Editing a minibinder against a Natranaerobiales ATPase domain protein

The target is an ATP-binding region ATPase domain protein from Natranaerobiales.

Target sequence: MTARWKRIKGLMDELITNSFKAGATVLESKIMDEDDKHIVYVKDNGKGMSEEKLEQAKKLLDQPRRDELEEYYGELAGRTAKNSGLSIVGMMVDEFEIKSEKGQGTEIKLIIYKED

Starting minibinder: SLKEELEKANKELNDFQAELQKKYPSIKINVVFGLPPELLEFFKEKGVSDEEYKKLTELNAKVEKLFEELMSQ

Co-folded model of the target and the binder:
Amino acid sequence: MTARWKRIKGLMDELITNSFKAGATVLESKIMDEDDKHIVYVKDNGKGMSEEKLEQAKKLLDQPRRDELEEYYGELAGRTAKNSGLSIVGMMVDEFEIKSEKGQGTEIKLIIYKED
Amino acid sequence: SLKEELEKANKELNDFQAELQKKYPSIKINVVFGLPPELLEFFKEKGVSDEEYKKLTELNAKVEKLFEELMSQ
Repeated sequence: MTARWKRIKGLMDELITNSFKAGATVLESKIMDEDDKHIVYVKDNGKGMSEEKLEQAKKLLDQPRRDELEEYYGELAGRTAKNSGLSIVGMMVDEFEIKSEKGQGTEIKLIIYKED
Repeated sequence: SLKEELEKANKELNDFQAELQKKYPSIKINVVFGLPPELLEFFKEKGVSDEEYKKLTELNAKVEKLFEELMSQ
């Protein structure tokens, strides 16, 4: 329970920090608590990513979920430099959606399914 | 309920951020459900007073605590 909250907050912090480092002047964030999942959402108007950088970000995010790392990486992920934390983020979630275009900003959605 | 308490605390944090944006027009970040330390320092760099910074951090800590309690159910 407590480790789950640290994971959710750490993911939110990492995304918000990335948006700030990308030069965002408008940033919206949400955490949605649904019956079977949590959704962490951030949208910004920062500089966005080229197609090449977006594919690189997707590769970093595309990680198997590693629950045994949650307590350690959740506490550290919220404090890491831009781009160094995306593989950590990927290990903490079940699904991700990312949309970004250079000059347009970035929109990220992370999905963590609940387990009983 | 914890959800209602969290929403109230988050509204207080958001309302205070809006007040700071009016007073300090160079601050244009609108973040919900908590501020990471780098963004808290951003407010300080833009010239918010020690009192304003303390209030911001206290409102933020309340949101984070309620969020932790809600997620621990």

Every structure and outcome here is a computed prediction, and none is a laboratory measurement.

1. Problem: What does Ser72Trp do near the end of the binder's third helix? The starting design, our first reference, has no reliable pose, so Ser72 has no known partner. Solution: The variant ranks worse and is dropped. The model still cannot place the binder, so no contacts explain the result.

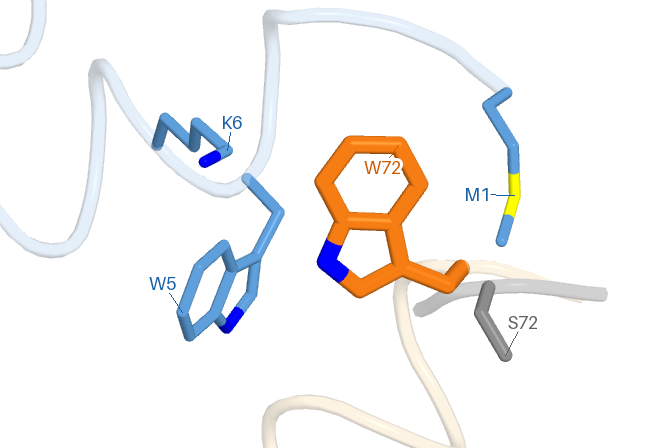
Ser72Trp near target Met1, Trp5 and Lys6, with the old binder laid onto the new pose; close-ups show the old side chain in gray, the new one in orange and target residues in blue. Each close-up shows one of several predicted models, with close polar atoms joined by dashes; the description keeps to bonds found in a majority of the models.

2. Problem: How does Val32Asp fare in the binder's strand? Val32 likewise has no contacts that can be trusted. Solution: Computed binding goes up, and this variant becomes the reference. A definite pose appears, with Asp32 hydrogen-bonding through its backbone to target Ser29 and resting against Lys30. This suggests pairing between binder and target strands, though backbone bonds alone do not explain why aspartate is favored.

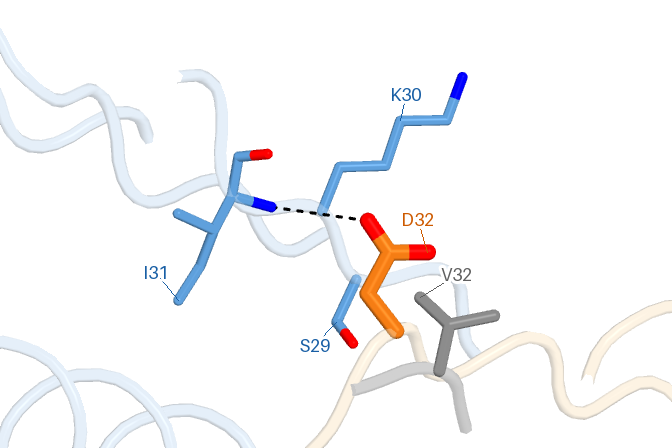
Val32Asp with target Ser29, Lys30 and Ile31.

3. Problem: Binder Phe42, in the second helix, lies against target Phe20. What happens with Phe42Gln? Solution: The edit is predicted to be damaging and is discarded. The pose becomes uncertain, probably because a polar amide is a poor substitute for a nonpolar ring against Phe20.

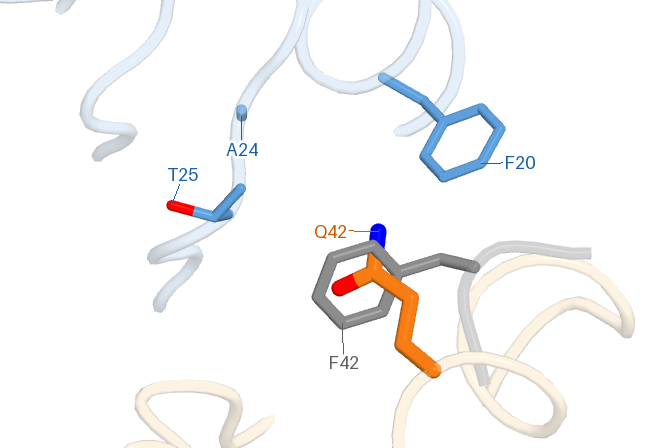
Phe42Gln with target Phe20, Ala24 and Thr25.

4. Problem: What comes of pairing Ile29Leu with Glu64Leu? Binder Ile29, in a loop, touches target Phe20, Val26 and Leu27. Glu64, in the third helix, leans on target Trp5 and forms a salt bridge with Lys9. Solution: The pair ranks worse, so the reference stands. No dependable pose remains. Altered branching at 29 or lost charge at 64 could be responsible, but this variant cannot separate them.

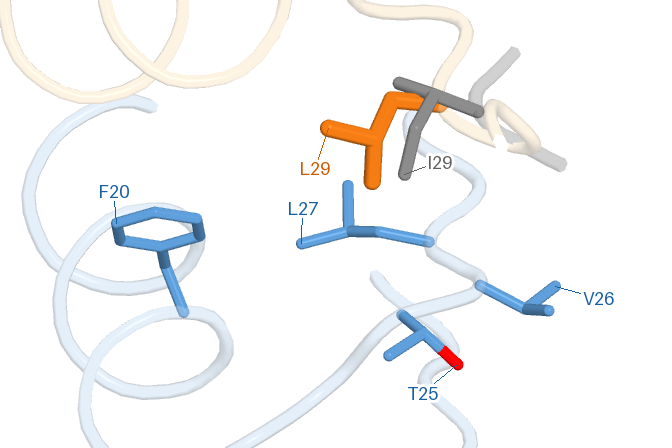
Ile29Leu with target Phe20, Thr25, Val26 and Leu27.

5. Problem: What about Glu64Asn alone, which puts a shorter, neutral side chain in place of the one touching target Trp5 and Lys9? Solution: The edit is predicted to be tolerated, ranking about level with the reference, and is not adopted. Asn64 finds no lasting partner and the binder shifts. Its Gly34 backbone gains a hydrogen bond to target Lys9, while its Phe33, Phe67 and Glu68 lose touch with target Met12, Ile31 and Trp5, respectively. The salt bridge appears dispensable.

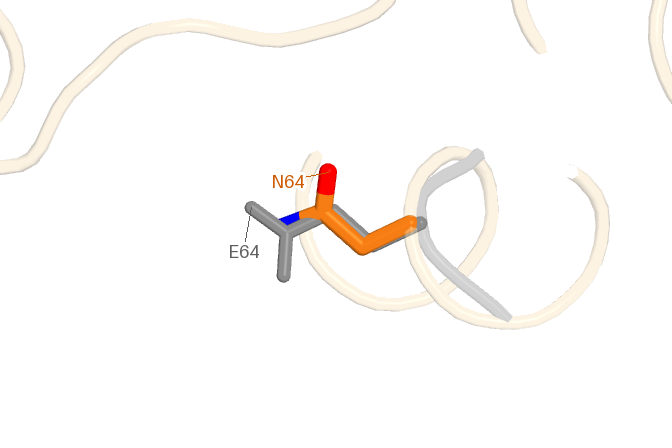
Glu64Asn, with the old binder laid onto the new pose and no target residue near enough to draw.

6. Problem: How do Phe33Leu and Glu38Tyr work together? Binder Phe33, in the loop after the strand, contacts target Trp5, Lys9, Met12 and Ile31. Glu38, in the second helix, touches and hydrogen-bonds to target Thr17. Solution: By the model, this variant is less likely to bind, and neither edit is kept. Its placement is unresolved. Reduced packing at 33 or a bulky ring beside Thr17 might be the cause.

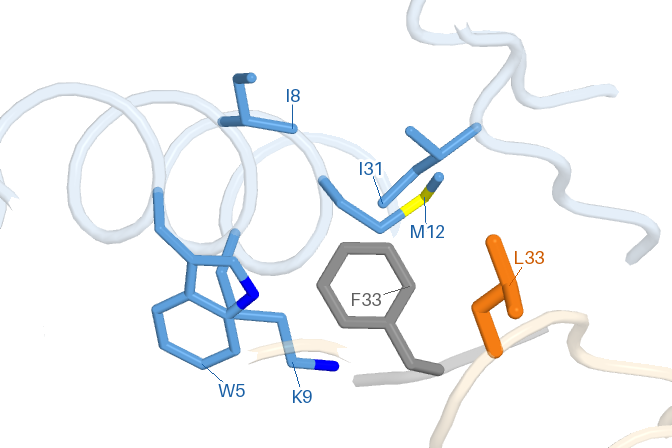
Phe33Leu with target Trp5, Ile8, Lys9, Met12 and Ile31.

7. Problem: What follows from Asp32Asn plus Phe67Asp? Binder Asp32 bonds to target Ser29 and touches Lys30, while Phe67, in the third helix, sits against target Trp5 and Ile31. Solution: The variant ranks far worse and is set aside. The model no longer settles on a pose. Placing a charge against nonpolar Trp5 and Ile31 is plausibly costly, although removing the charge at 32 may contribute too.

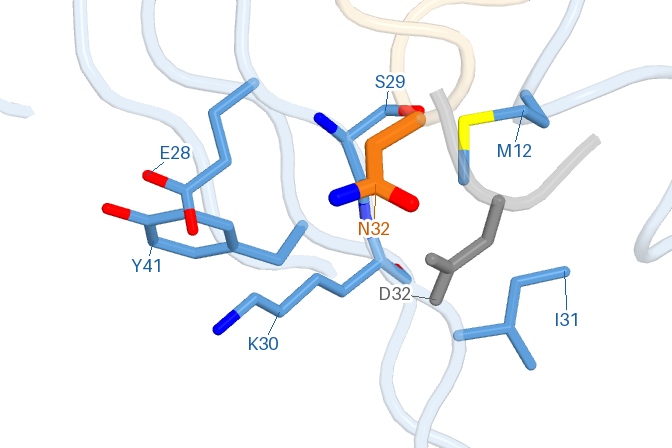
Asp32Asn, laid onto the earlier pose, with target Met12, Glu28, Ser29, Lys30, Ile31 and Tyr41.

8. Problem: What is the effect of Asp32Val with Phe42Tyr? The first restores the original residue opposite target Ser29 and Lys30, and the second adds a hydroxyl to the ring touching target Phe20. Solution: Computed binding goes down, and the reference is unchanged. The pose is uncertain, as it was in the earlier designs with Val32. That fits a preference for aspartate, but Tyr42 may share the blame.

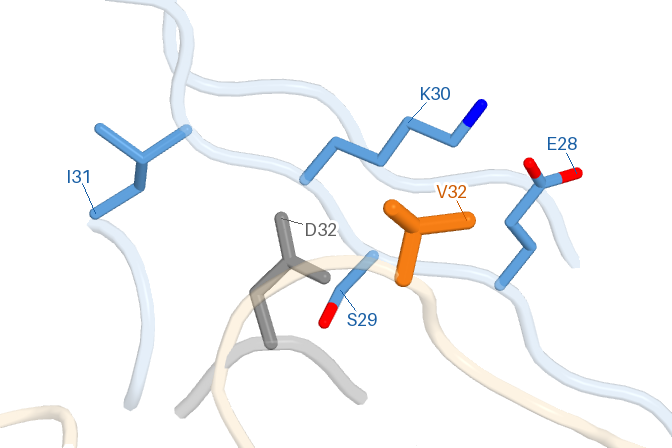
Asp32Val, laid onto the earlier pose, with target Glu28, Ser29, Lys30 and Ile31.

9. Problem: Binder Glu38 touches and hydrogen-bonds to target Thr17. How does Glu38Leu compare? Solution: It ranks worse and is left behind, with no trustworthy pose. Leucine can neither accept that hydrogen bond nor complement the nearby target Lys21. Glutamate probably suits this polar spot better, which would also fit the variant containing Tyr38.

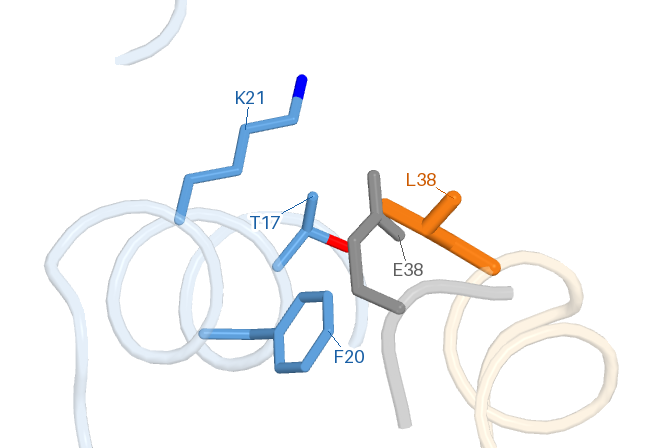
Glu38Leu with target Thr17, Phe20 and Lys21.

10. Problem: What happens when Phe33Gly, Glu64Tyr and Phe67Tyr arrive together? Binder Phe33 contacts target Trp5, Lys9, Met12 and Ile31; Glu64 contacts Trp5 and Lys9; and Phe67 contacts Trp5 and Ile31. Solution: The combination is predicted to be advantageous and becomes the reference. Gly33 only grazes target Met12 and Ser29. Tyr64 lies along target Lys9, Met12 and Asp13, hydrogen-bonding to Asp13, and Tyr67 covers Trp5, Met12 and Ile31. Binder Asn30 and Asp32 gain backbone bonds to target Thr25 and Leu27, respectively, and binder Ile29 reaches Thr25. Removing the ring at 33 may make room for the tyrosines and closer strand pairing, but no single edit can be credited.

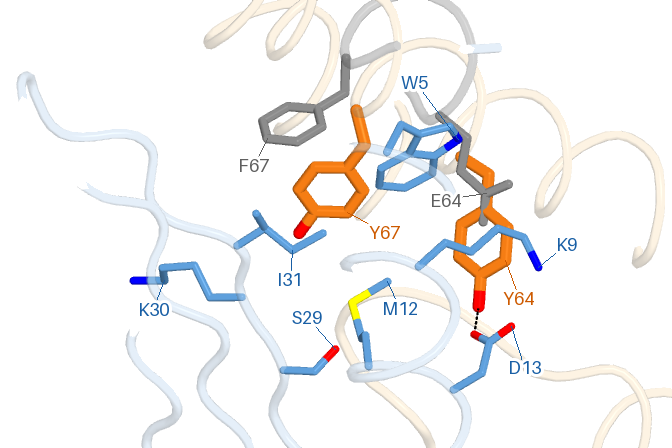
Phe67Tyr and Glu64Tyr with target Trp5, Lys9, Met12, Asp13, Ser29, Lys30 and Ile31.

11. Problem: Binder Glu68, in the third helix, rests on target Met1 and Trp5 and hydrogen-bonds to the Met1 backbone. What does Glu68Thr do? Solution: Computed binding falls steeply, so Glu68 stays. The variant cannot be placed with confidence. Threonine is probably too short to make the same contacts, and its branched side chain is also less suited to a helix.

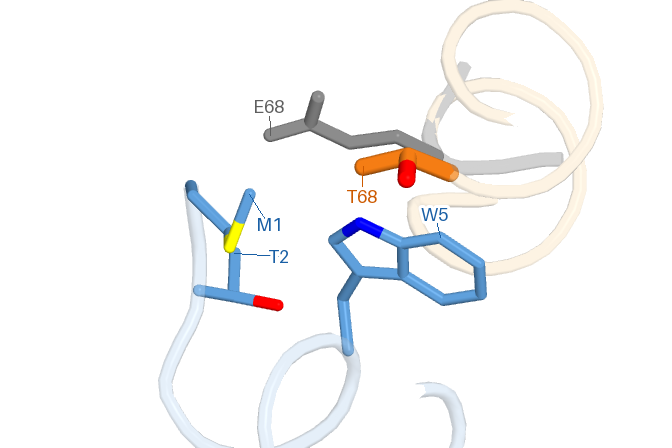
Glu68Thr, laid onto the earlier pose, with target Met1, Thr2 and Trp5.

12. Problem: What results from Tyr67Met, where the binder's ring covers target Trp5, Met12 and Ile31? Solution: The variant ranks better and takes over as the reference. Met67 keeps the same partners, so an aromatic ring seems unnecessary, and a flexible nonpolar chain may fit them more easily. Binder Asp32 now touches target Glu28 but loses a hydrogen bond to Ser29. Binder Leu70 meets target Asp33, while Tyr64 leaves Met12.

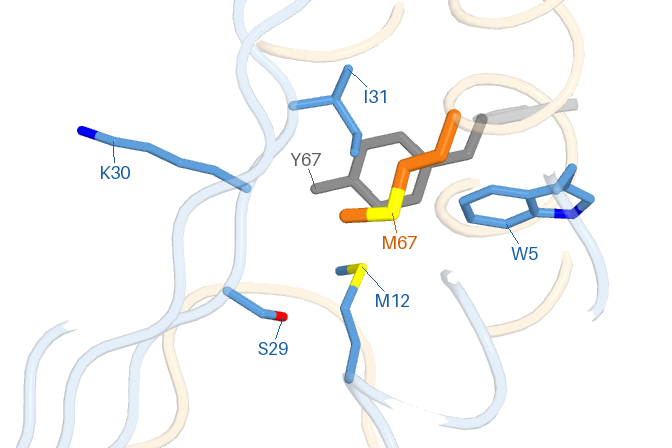
Tyr67Met with target Trp5, Met12, Ser29, Lys30 and Ile31.

13. Problem: How do Asn30Leu and Leu39Ile fare? Binder Asn30, in the strand, makes backbone bonds with target Thr25 and Leu27, and Leu39, in the second helix, touches target Phe20. Solution: The model finds this variant more likely to bind, and both edits carry forward. The new residues keep those contacts, while binder Leu70 loses its packing against target Asp33. The contacts do not explain the gain. Leucine may favor the strand more than asparagine does, but neither edit is tested alone.

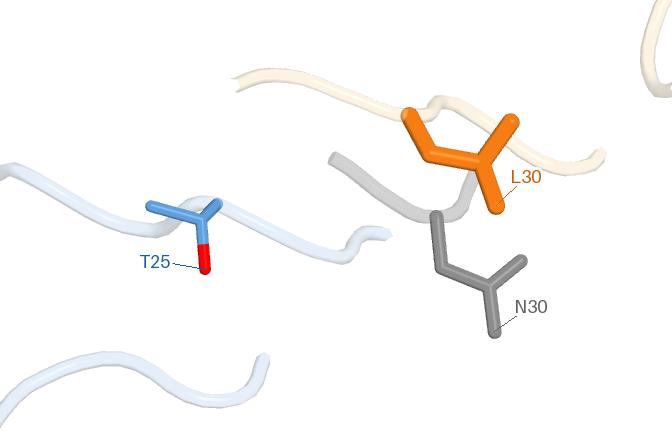
Asn30Leu with target Thr25.

14. Problem: What does Phe42Tyr do by itself to the binder ring facing target Phe20? Solution: It is predicted to be damaging, and Phe42 is retained. Tyr42 still touches Phe20, but binder Met71 loses contact with target Arg4. Taken with the glutamine result, this suggests that position 42 prefers a wholly nonpolar side chain.

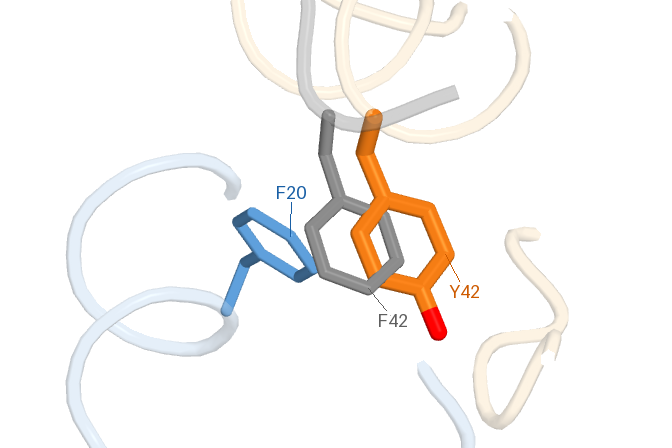
Phe42Tyr with target Phe20.

15. Problem: Binder Lys55, in the third helix, has no persistent contact with the target. What comes of Lys55Arg? Solution: The ranking is essentially unchanged, and the reference keeps lysine. Arg55 finds no partner either, as might be expected when one positive side chain replaces another away from the interface.

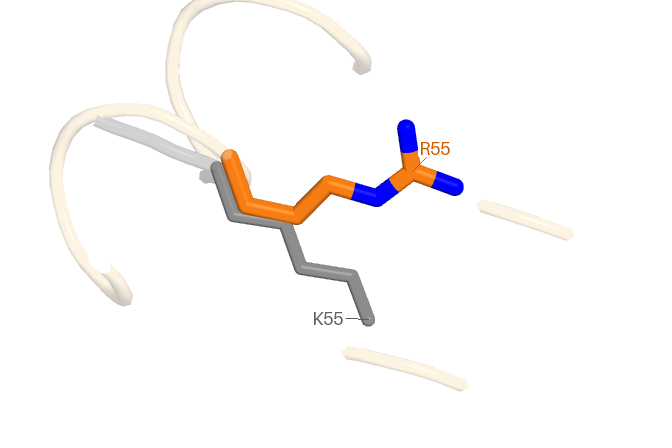
Lys55Arg, with no target residue near enough to draw.

16. Problem: What do Ile29Val and Leu70Arg do together? Binder Ile29 touches target Phe20, Thr25 and Leu27, while Leu70, in the third helix, only brushes target Asp33. Solution: Computed binding goes up, and the variant becomes the reference. Val29 retains only Phe20, and Arg70 lightly touches target Ile31, with no salt bridge evident. Valine might fit more comfortably, or arginine might suit an exposed position, but the contacts do not settle the reason.

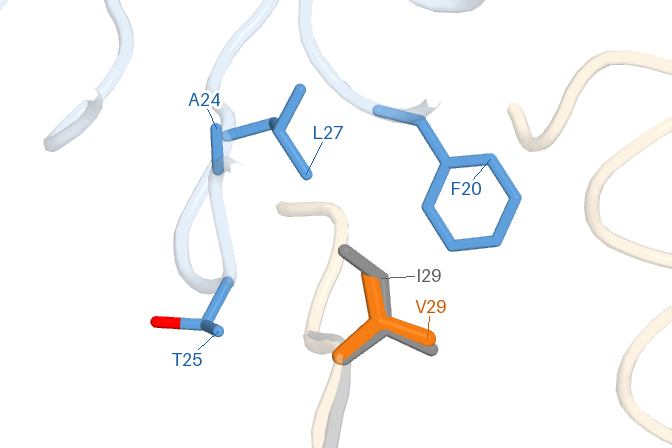
Ile29Val with target Phe20, Ala24, Thr25 and Leu27.

That last variant is the best overall, ranking far better than the start and with a confidently predicted interface. Relative to the start, it carries Ile29Val, Asn30Leu, Val32Asp, Phe33Gly, Leu39Ile, Glu64Tyr, Phe67Met and Leu70Arg.

Final minibinder: SLKEELEKANKELNDFQAELQKKYPSIKVLVDGGLPPEILEFFKEKGVSDEEYKKLTELNAKVYKLMEERMSQ

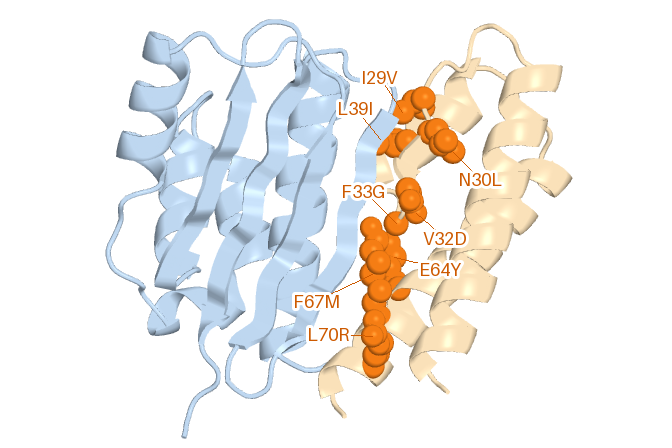
The final complex, with the target in pale blue, the binder in pale orange and side chains that differ from the start as orange spheres.

So what does this target want? The predictions favor a binder strand paired with its own. Binder Leu30 and Asp32 make backbone bonds along target Thr25, Leu27 and Ser29, with binder Val31 against Leu27. Aspartate is preferred to valine at 32 despite the like charge of nearby target Glu28. Glycine serves at 33, at least alongside the edits at 64 and 67.

Around target Phe20, the predictions favor nonpolar side chains: binder Val29, Ile39 and Phe42. Beside them, binder Pro36 rests on target Asp13 and Ile16, and Glu38 supplies a negative charge, touching target Thr17 and forming a salt bridge with Lys21.

Around target Trp5, they favor long or aromatic side chains from the binder's third helix. Tyr64 touches Trp5 and Lys9 and hydrogen-bonds to Asp13, flexible Met67 covers Trp5 and Met12, Glu68 reaches Met1 and Trp5, and Met71 lies against Arg4, Trp5, Ile8 and His38.

The predictions argue against polar groups at binder position 42, leucine in place of the charge at 38, and a short, branched residue at 68. A charge at 67 also looks unwise, though it is tested only alongside another edit.